Scientist: The target is a C2 domain-containing protein from an uncultured Caudovirales phage: MADVEKLHYKIGLSGTYWDKKPIYSILVNDQVKETRQIDTASDEVFFVEFDCEVLEGPCTLKIRLENKENPDTVTDDTTEEFVILKDMLLNIESVEIDEIDLGNLLFTAKFIGDDPSRPVLDKCKHLGWNGAWTLEFTSPFYIWLLENI

The starting binder is an antibody Fv, numbered sequentially along each chain: VH: EVQLLESGGGVVQPGGSLRLSCAASGFTLSDYTMNWVRQAPGRGLEWVSAIRDQNGRTYYADSVKGRFTISRDNSKNTLYLQMNSLRAEDTAVYYCAKMVYAGSSEYSLNGIDYWGQGTLVTVSS VL: DIVMTQSPLSLPVTPGEPASISCRSSQSLLNRYGKYNLDWYLQKPGQSPQLLIYLASKRASGVPDRFSGSGSGTDFTLKISRVEAEDVGVYYCMQSKRARLTFGQGTRLEIK

Modelled complex:
Amino acid sequence: MADVEKLHYKIGLSGTYWDKKPIYSILVNDQVKETRQIDTASDEVFFVEFDCEVLEGPCTLKIRLENKENPDTVTDDTTEEFVILKDMLLNIESVEIDEIDLGNLLFTAKFIGDDPSRPVLDKCKHLGWNGAWTLEFTSPFYIWLLENI
Amino acid sequence: EVQLLESGGGVVQPGGSLRLSCAASGFTLSDYTMNWVRQAPGRGLEWVSAIRDQNGRTYYADSVKGRFTISRDNSKNTLYLQMNSLRAEDTAVYYCAKMVYAGSSEYSLNGIDYWGQGTLVTVSS
Amino acid sequence: DIVMTQSPLSLPVTPGEPASISCRSSQSLLNRYGKYNLDWYLQKPGQSPQLLIYLASKRASGVPDRFSGSGSGTDFTLKISRVEAEDVGVYYCMQSKRARLTFGQGTRLEIK
Repeated sequence: MADVEKLHYKIGLSGTYWDKKPIYSILVNDQVKETRQIDTASDEVFFVEFDCEVLEGPCTLKIRLENKENPDTVTDDTTEEFVILKDMLLNIESVEIDEIDLGNLLFTAKFIGDDPSRPVLDKCKHLGWNGAWTLEFTSPFYIWLLENI
Repeated sequence: EVQLLESGGGVVQPGGSLRLSCAASGFTLSDYTMNWVRQAPGRGLEWVSAIRDQNGRTYYADSVKGRFTISRDNSKNTLYLQMNSLRAEDTAVYYCAKMVYAGSSEYSLNGIDYWGQGTLVTVSS
Repeated sequence: DIVMTQSPLSLPVTPGEPASISCRSSQSLLNRYGKYNLDWYLQKPGQSPQLLIYLASKRASGVPDRFSGSGSGTDFTLKISRVEAEDVGVYYCMQSKRARLTFGQGTRLEIK
């Protein structure tokens, strides 16, 4: 039998918005675990919890912003400076796996937009366009932790 | 893959007109502020014009204001520069340039991340 | 307009030696995110400009780590820790704080 590891995930999120509420997805090894429209107030933190089995070896945790469109960003066009007046963001506040807060390990994640002309962002916790924040880890999880502390 | 392909350059007499085109692929042109930047032979880079992503508001360098018009055709994903009343000092390679627009608080980027290969405009009598 | 001033304008270097290019803006380039809208470009001979450094200090994708950017306010520096033959070309700083983009005059880096 392939070795499997059951991990418990607790992910803190918030949405910044002024009109349309963000829709997010959470994926483990590219399997969708949740897709939901935020129902909390702007900038209010909420938590998503679930268990998921993964096979030994390379793993990914992905968090996606799904529904942003151009009008969800309002810019000031009365000046020559680039100023955003109102925006839609998906904010990644925390990630815990098996009760371990990943803390600075989250900075190994990359944010890759669906639009390839956007830059790949390191150390990004505020998602400002549609795309995937991807954290790479391995199973067994505790070995990955020891190798990256 | 992002590509910007300029065309429409050539040789023209002072007072003449040209229209430059920039065909964009790999992204939706209207989602980004687009620019024309020029470079006279042996000289540095000079910004010429921009068209804003959402509202289509246009901006021009003082040296070209009233003579050049930036526009776009979103159905063709193409940027244009109509150049009228051309002068010898307009001789340059003209680049199409894509701005990065970021709403992230950590990475507000308004710079140019992609350039075309350029098209040469020569104004000579 | 924000005036960008580069120095030196000509920079002959011996391969393997460090190089440093200065850029000064006439106004602060600090944006609302606490970052500086100052970018560095390299134009290799016969090519279009390419992005090297954005937000004063961040390397663009594929840029070797021998390139680094620093600075704040109005004073910015591009450093190359060990110059290689492929680094020849003209380096430009550019401000993007205002929509009317402005460039430094360029610094021509040459192997001597």

Where do they meet?

Colleague: The antibody covers an acidic target stretch from D76 to E81, neighbouring F82, and a loop running from D115 through P119. All structures and outcomes here are computed, so "affinity" means a prediction, never a measurement.

Scientist: Heavy-chain S104, in CDR-H3, only grazes target H126. Does S104L strengthen the predicted hold?

Colleague: No, it stays roughly where it was. The leucine reaches target L127, but heavy-chain E106 stops packing against H126, perhaps an even trade. The starting design remains the baseline.

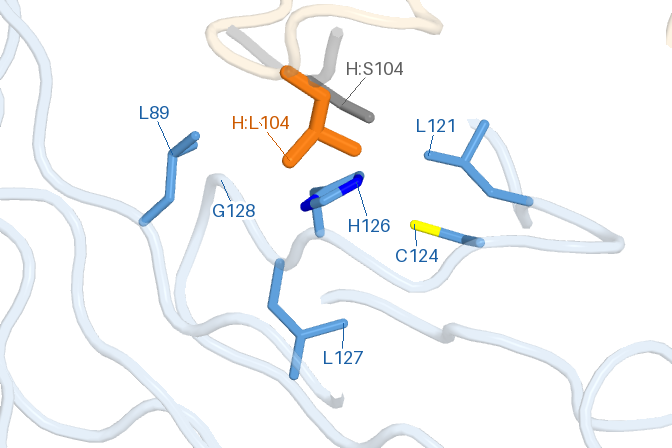
Heavy-chain S104L near target H126 and L127, with the old side chain gray, the new one orange and target residues blue. Each close-up shows one of several predicted models, with close polar atoms joined by dashes; the discussion ignores those that don't recur across predictions.

Scientist: Heavy-chain D113 brushes target S117. Does the D113N variant retain less predicted affinity than the baseline?

Colleague: No, it holds more, and becomes the baseline. The asparagine hydrogen-bonds to the S117 backbone. A neutral amide of the same size probably fits well here and, unlike aspartate, can donate a hydrogen bond.

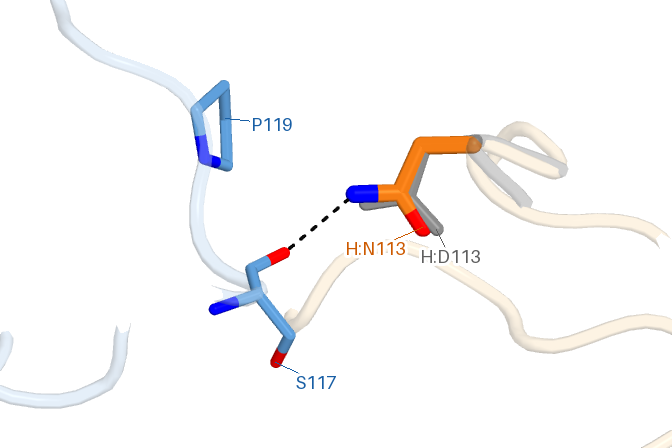
Heavy-chain D113N beside target S117 and P119.

Scientist: Next is heavy-chain R52Y+Q54Y with light-chain R98G. R52 rests on target F82, Q54 bonds to the backbone of target N70 and T73, and R98 salt-bridges target E81. Stronger, weaker or unchanged?

Colleague: Much weaker, by prediction. The tyrosines lie against target F82, N70 and P71, but those backbone bonds and the salt bridge disappear. Removing two positive charges beside an acidic loop may hurt, though the three effects can't be separated.

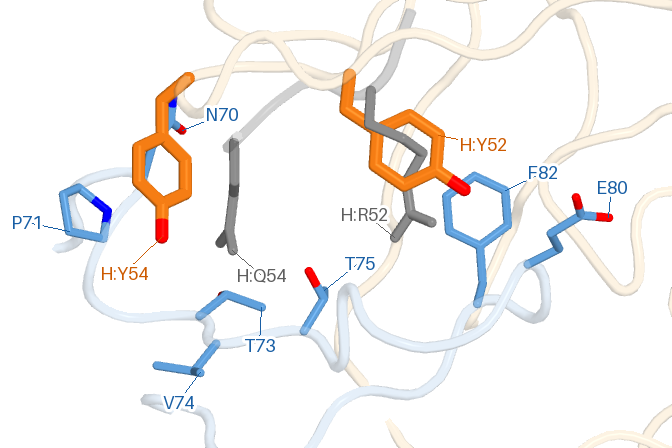
Heavy-chain R52Y+Q54Y near target N70, P71, T73 and F82.

Scientist: Heavy-chain Y32 hydrogen-bonds to target D115, S117 and R118, while heavy-chain L109 skims target P119, L121 and W129. What does Y32E+L109F do?

Colleague: Predicted affinity decreases. The glutamate pairs with R118, but loses the tyrosine's bonds to D115 and S117 and sits near D115's like charge, a plausible cost. The phenylalanine finds no stable contact.

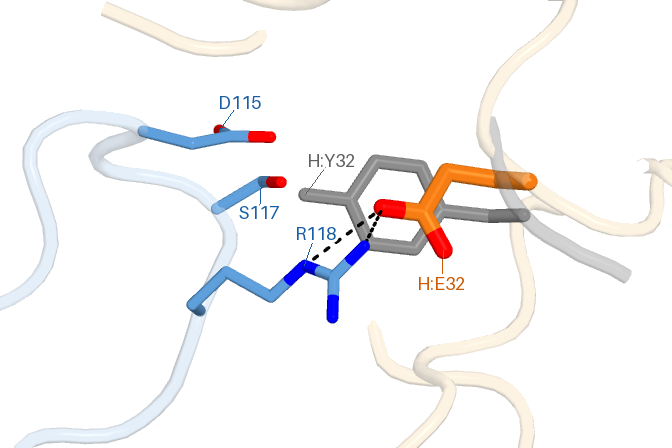
Heavy-chain Y32E among target D115, S117 and R118.

Scientist: Light-chain A99, in CDR-L3, bonds backbone to backbone with target E80 and touches F82. Is A99V a gain-of-affinity mutation?

Colleague: Yes, predicted affinity improves, and it joins the baseline. Valine keeps both contacts and also packs against E80. Its extra methyl groups likely fill space without disturbing the backbone pairing.

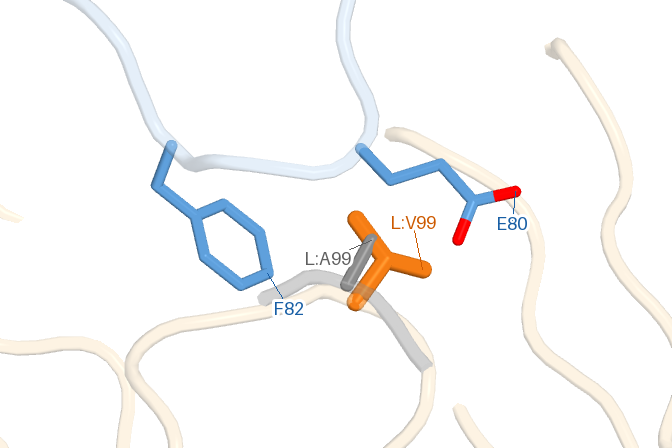
Light-chain A99V against target E80 and F82.

Scientist: Heavy-chain E106 leans on target H126. Does E106D tighten binding?

Colleague: No, predicted binding is about level, so E106 stays. The shorter acid still reaches H126, suggesting that length matters little here.

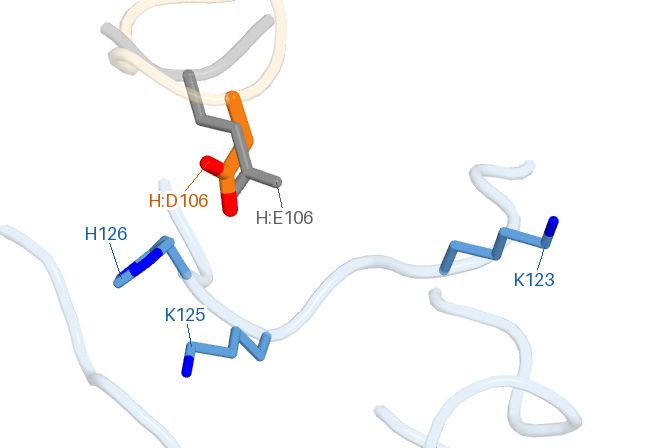
Heavy-chain E106D near target K123, K125 and H126.

Scientist: Heavy-chain L109 has only glancing contact with target P119 and L121. Does L109F alone leave less affinity?

Colleague: No, the prediction is about the same, and leucine stays. The ring again makes no lasting contact. That points to Y32E as the likelier cause of the earlier pair's loss, although the baseline has since changed.

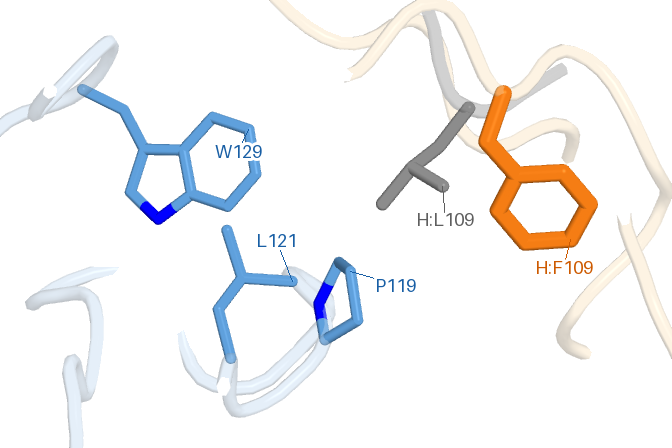
Heavy-chain L109F near target P119, L121 and W129.

Scientist: Heavy-chain Y107 packs against target L121 and C124 and bonds to the K123 backbone. Where would you sort Y107F: stronger, weaker or no change?

Colleague: No predicted change, so it isn't adopted. Phenylalanine preserves the packing without the hydrogen bond, so the hydroxyl seems dispensable.

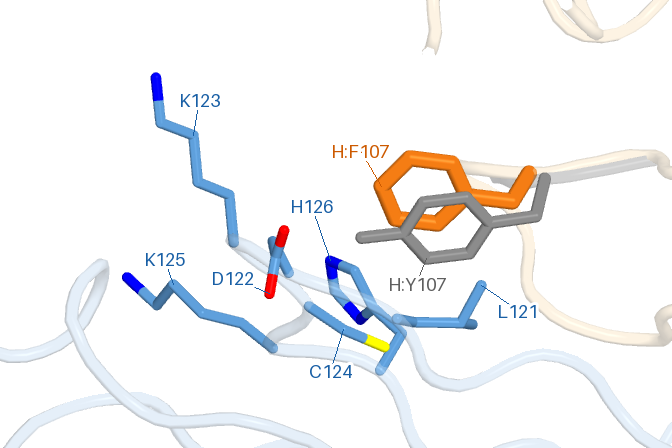
Heavy-chain Y107F beside target L121, K123 and C124.

Scientist: Heavy-chain R52 and N110 both touch target F82, and heavy-chain Y114 touches target S117. How does R52K+N110R+Y114H affect affinity?

Colleague: It decreases in the prediction. The lysine leaves F82 for a hydrogen bond to target T75 and a salt bridge to D77. The arginine adds a bond to the F82 backbone, and the histidine still meets S117. Heavy-chain Y107 loses target L121, but the contacts don't clearly explain the decline.

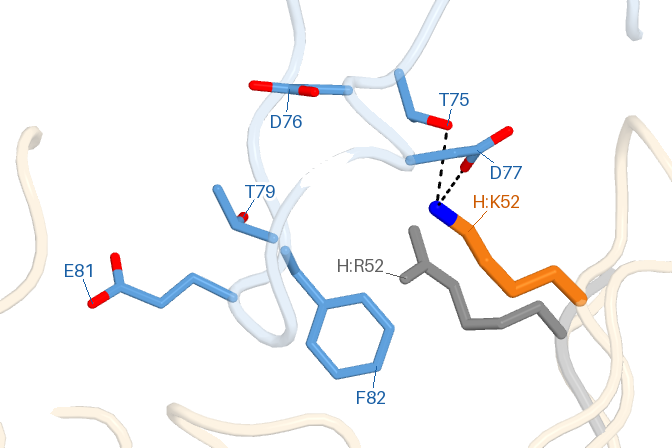
Heavy-chain R52K near target T75, D77 and F82.

Scientist: Take heavy-chain Q54K+Y101F+S105G. Q54 bonds to the backbone of target T73, Y101 packs on target T75 and bonds to R118 through its own backbone, and S105 grazes target I84 and D87. Is this a gain?

Colleague: Yes, modelled affinity improves, and all three enter the baseline. The lysine bonds to target N70 and lies along N70 and T73. The phenylalanine keeps T75 but loses the R118 bond, and the glycine hardly contacts anything. Added positive charge may suit this acidic region, but no single mutation can take the credit.

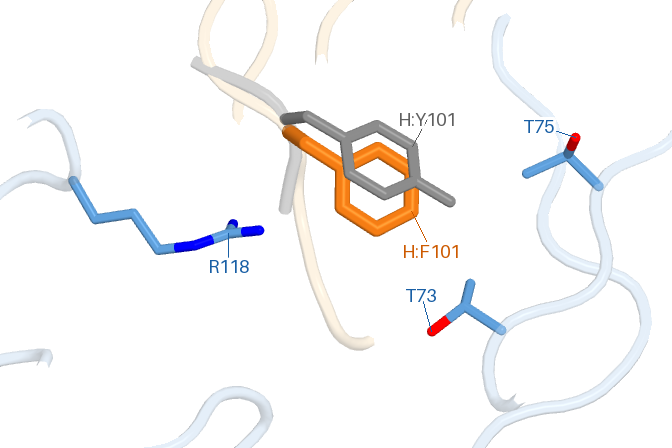
Heavy-chain Y101F near target T73, T75 and R118.

Scientist: Light-chain R98 packs against target E80 and E81 and salt-bridges E81. Does R98H strengthen the hold?

Colleague: No, predicted binding barely moves, and arginine stays. Histidine still packs on E81 and hydrogen-bonds to it, so the salt bridge looks replaceable.

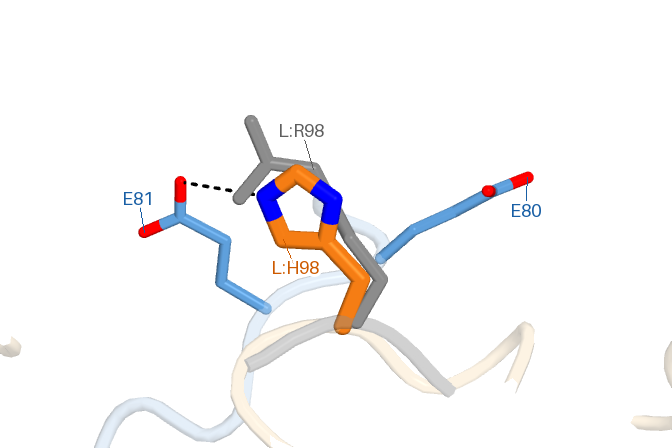
Light-chain R98H beside target E80 and E81.

Scientist: Heavy-chain F27 sits on target S117, heavy-chain Y32 bonds to target D115, S117 and R118, and light-chain S96 brushes target F82. Does heavy-chain F27Q+Y32K with light-chain S96F retain less affinity?

Colleague: Yes, far less is predicted. The glutamine only skims target D115, the lysine bonds to target N70 instead, and the new phenylalanine still just brushes F82. Heavy-chain V2 also loses S117. The combination probably releases the CDR-H1 grip on that loop.

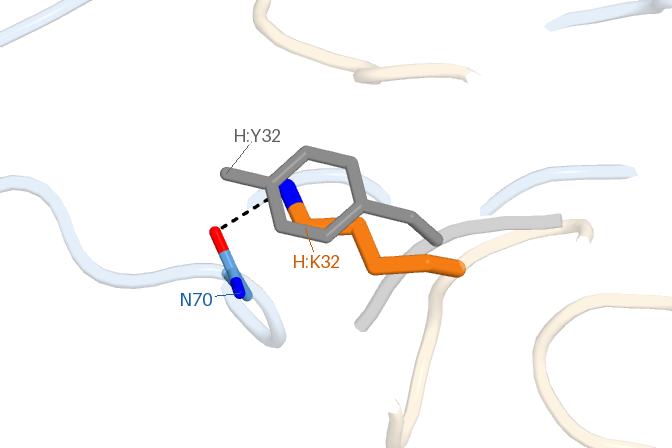
Heavy-chain Y32K near target N70, with the old binder laid onto the new pose.

Scientist: Heavy-chain N113 bonds to the backbone of target S117. Is N113Q stronger, weaker or unchanged?

Colleague: Much weaker in the model, even though glutamine makes that bond too. Elsewhere, heavy-chain K54 and E106 lose their bonds to target N70 and H126, while other bonds form. The extra methylene may shift how the antibody sits, but the contacts don't account for so large a drop.

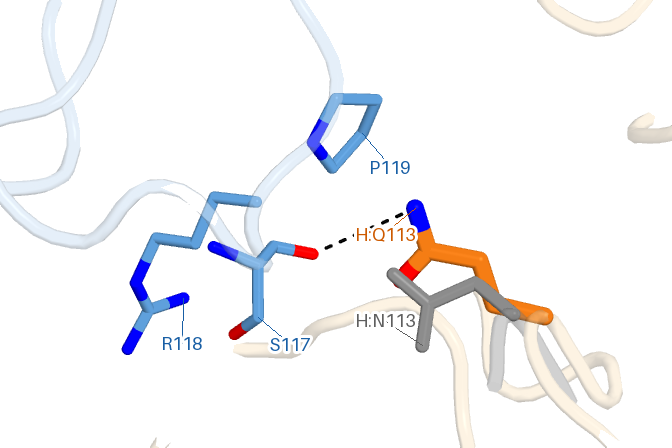
Heavy-chain N113Q beside target S117, R118 and P119.

Scientist: Consider heavy-chain K54Q+Y107D+L109I. On the target, K54 engages N70 and T73, Y107 engages L121, K123 and C124, and L109 grazes P119 and L121. What is the effect?

Colleague: Nothing discernible in predicted affinity, so the baseline stands. The glutamine bonds to the backbone of target N70 and T73, the aspartate to that of K125 and H126, and the isoleucine packs on P119 and W129. These positions may be tolerant, or gains and losses may cancel.

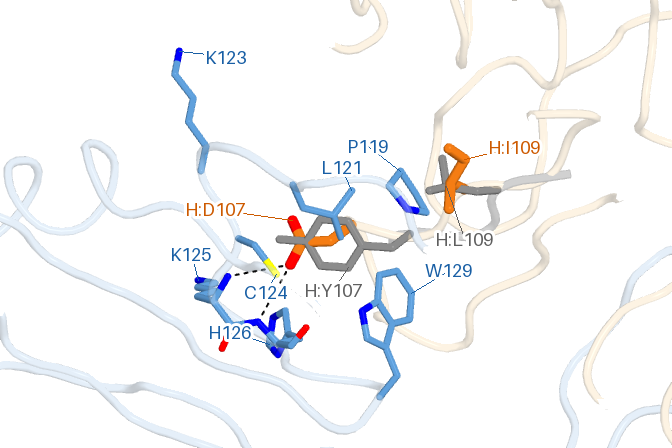
Heavy-chain Y107D+L109I near target P119, K125, H126 and W129.

Scientist: Light-chain R32 salt-bridges target E81 and touches V83. Is R32S a gain?

Colleague: No, predicted affinity is essentially unchanged, and R32 stays. Serine makes no persistent contact, so the arginine apparently adds little, perhaps because light-chain R98 also pairs with E81.

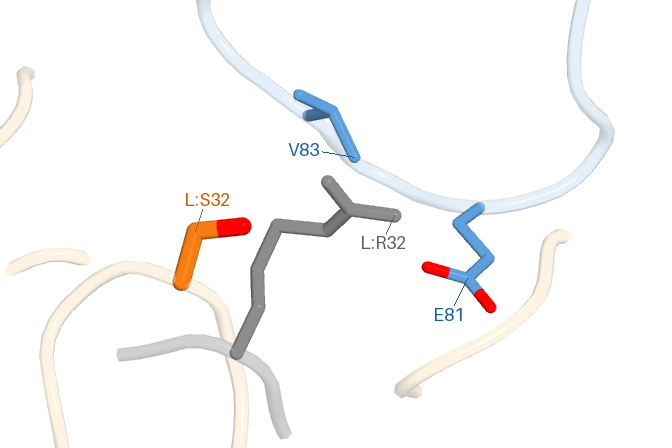
Light-chain R32S near target E81 and V83.

Scientist: Light-chain R98 still has its E81 salt bridge and its packing on target E80. Does R98L strengthen binding?

Colleague: No, the prediction stays about level, so it isn't kept. Leucine packs on E81 with no polar bond, while small contacts appear along CDR-H3. As with histidine, the charge seems optional, so its loss alone is unlikely to explain the large drop in the variant containing R98G.

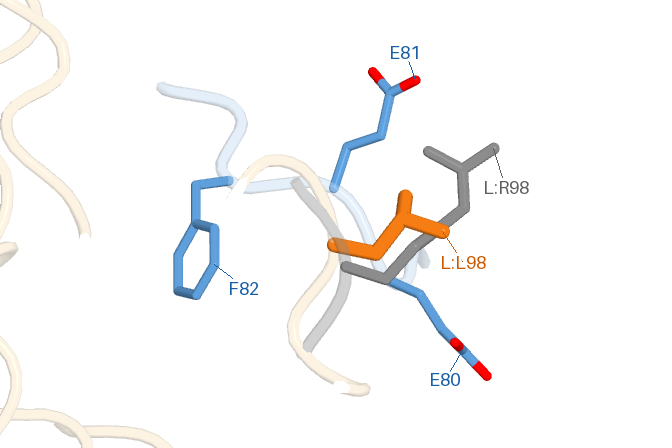
Light-chain R98L near target E80, E81 and F82.

Scientist: Heavy-chain N55 bonds to and packs against target D77, and heavy-chain A102 skims target I84 and W129. Does N55S+A102S retain less affinity?

Colleague: No, it is predicted to hold more, and both mutations are kept. S55 bonds to D77 through side chain and backbone, and S102 packs on W129. Heavy-chain R52 and R57 gain backbone bonds to target T79 and T78, while heavy-chain Y107 leaves L121, K123 and C124. The smaller residue at 55 may let CDR-H2 settle closer, though either mutation could be responsible.

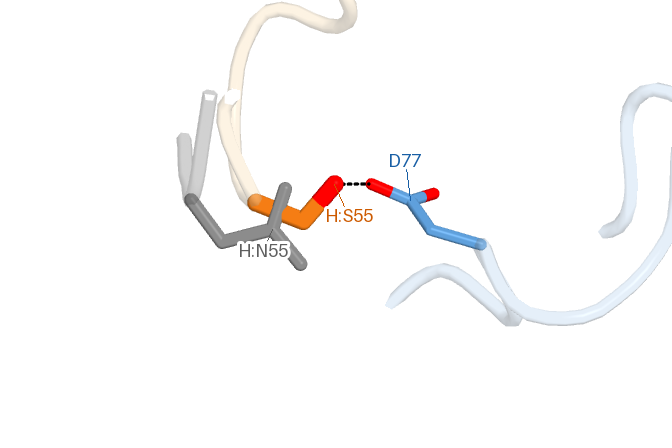
Heavy-chain N55S beside target D77.

Scientist: Which design is best overall?

Colleague: That one, with heavy-chain Q54K+N55S+Y101F+A102S+S105G+D113N and light-chain A99V. Its interface is confidently modelled, and its predicted binding is far better than the start's: VH: EVQLLESGGGVVQPGGSLRLSCAASGFTLSDYTMNWVRQAPGRGLEWVSAIRDKSGRTYYADSVKGRFTISRDNSKNTLYLQMNSLRAEDTAVYYCAKMVFSGSGEYSLNGINYWGQGTLVTVSS VL: DIVMTQSPLSLPVTPGEPASISCRSSQSLLNRYGKYNLDWYLQKPGQSPQLLIYLASKRASGVPDRFSGSGSGTDFTLKISRVEAEDVGVYYCMQSKRVRLTFGQGTRLEIK

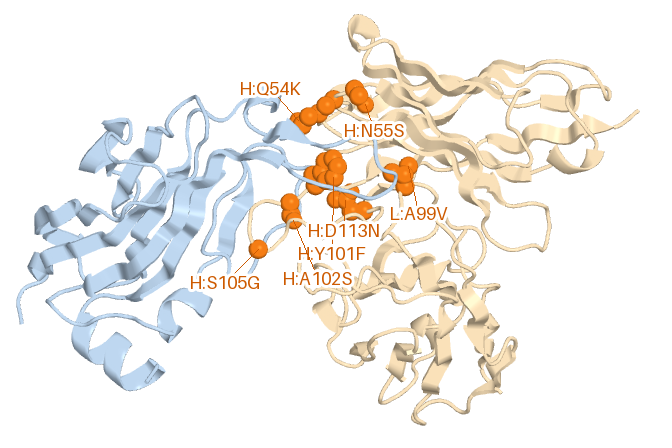
The final complex, with the target pale blue, the binder pale orange and side chains that differ from the start as orange spheres.

Scientist: So what does this target want from a binder?

Colleague: The predictions favor a grip on two loops. Around target S117, they favor aromatic heavy-chain F27 and Y32, the latter bonding to D115, S117 and R118, and a short neutral amide at heavy-chain 113. Asparagine there beats both aspartate and glutamine.

Along target N70 to F82, they favor hydrogen-bond donors in CDR-H2, namely heavy-chain R52, K54, S55 and R57, although that evidence comes from combined mutations and contacts. Target F82 is covered by heavy-chain M99, F101 and N110 and by light-chain 99, where valine beats alanine.

They disfavor lengthening heavy-chain 113, and every combination that puts a charge at heavy-chain 32 or replaces heavy-chain R52 fares worse. Either light-chain salt bridge to target E81 can go with little predicted cost, and single changes at heavy-chain 104, 106, 107 and 109 offer no clear gain.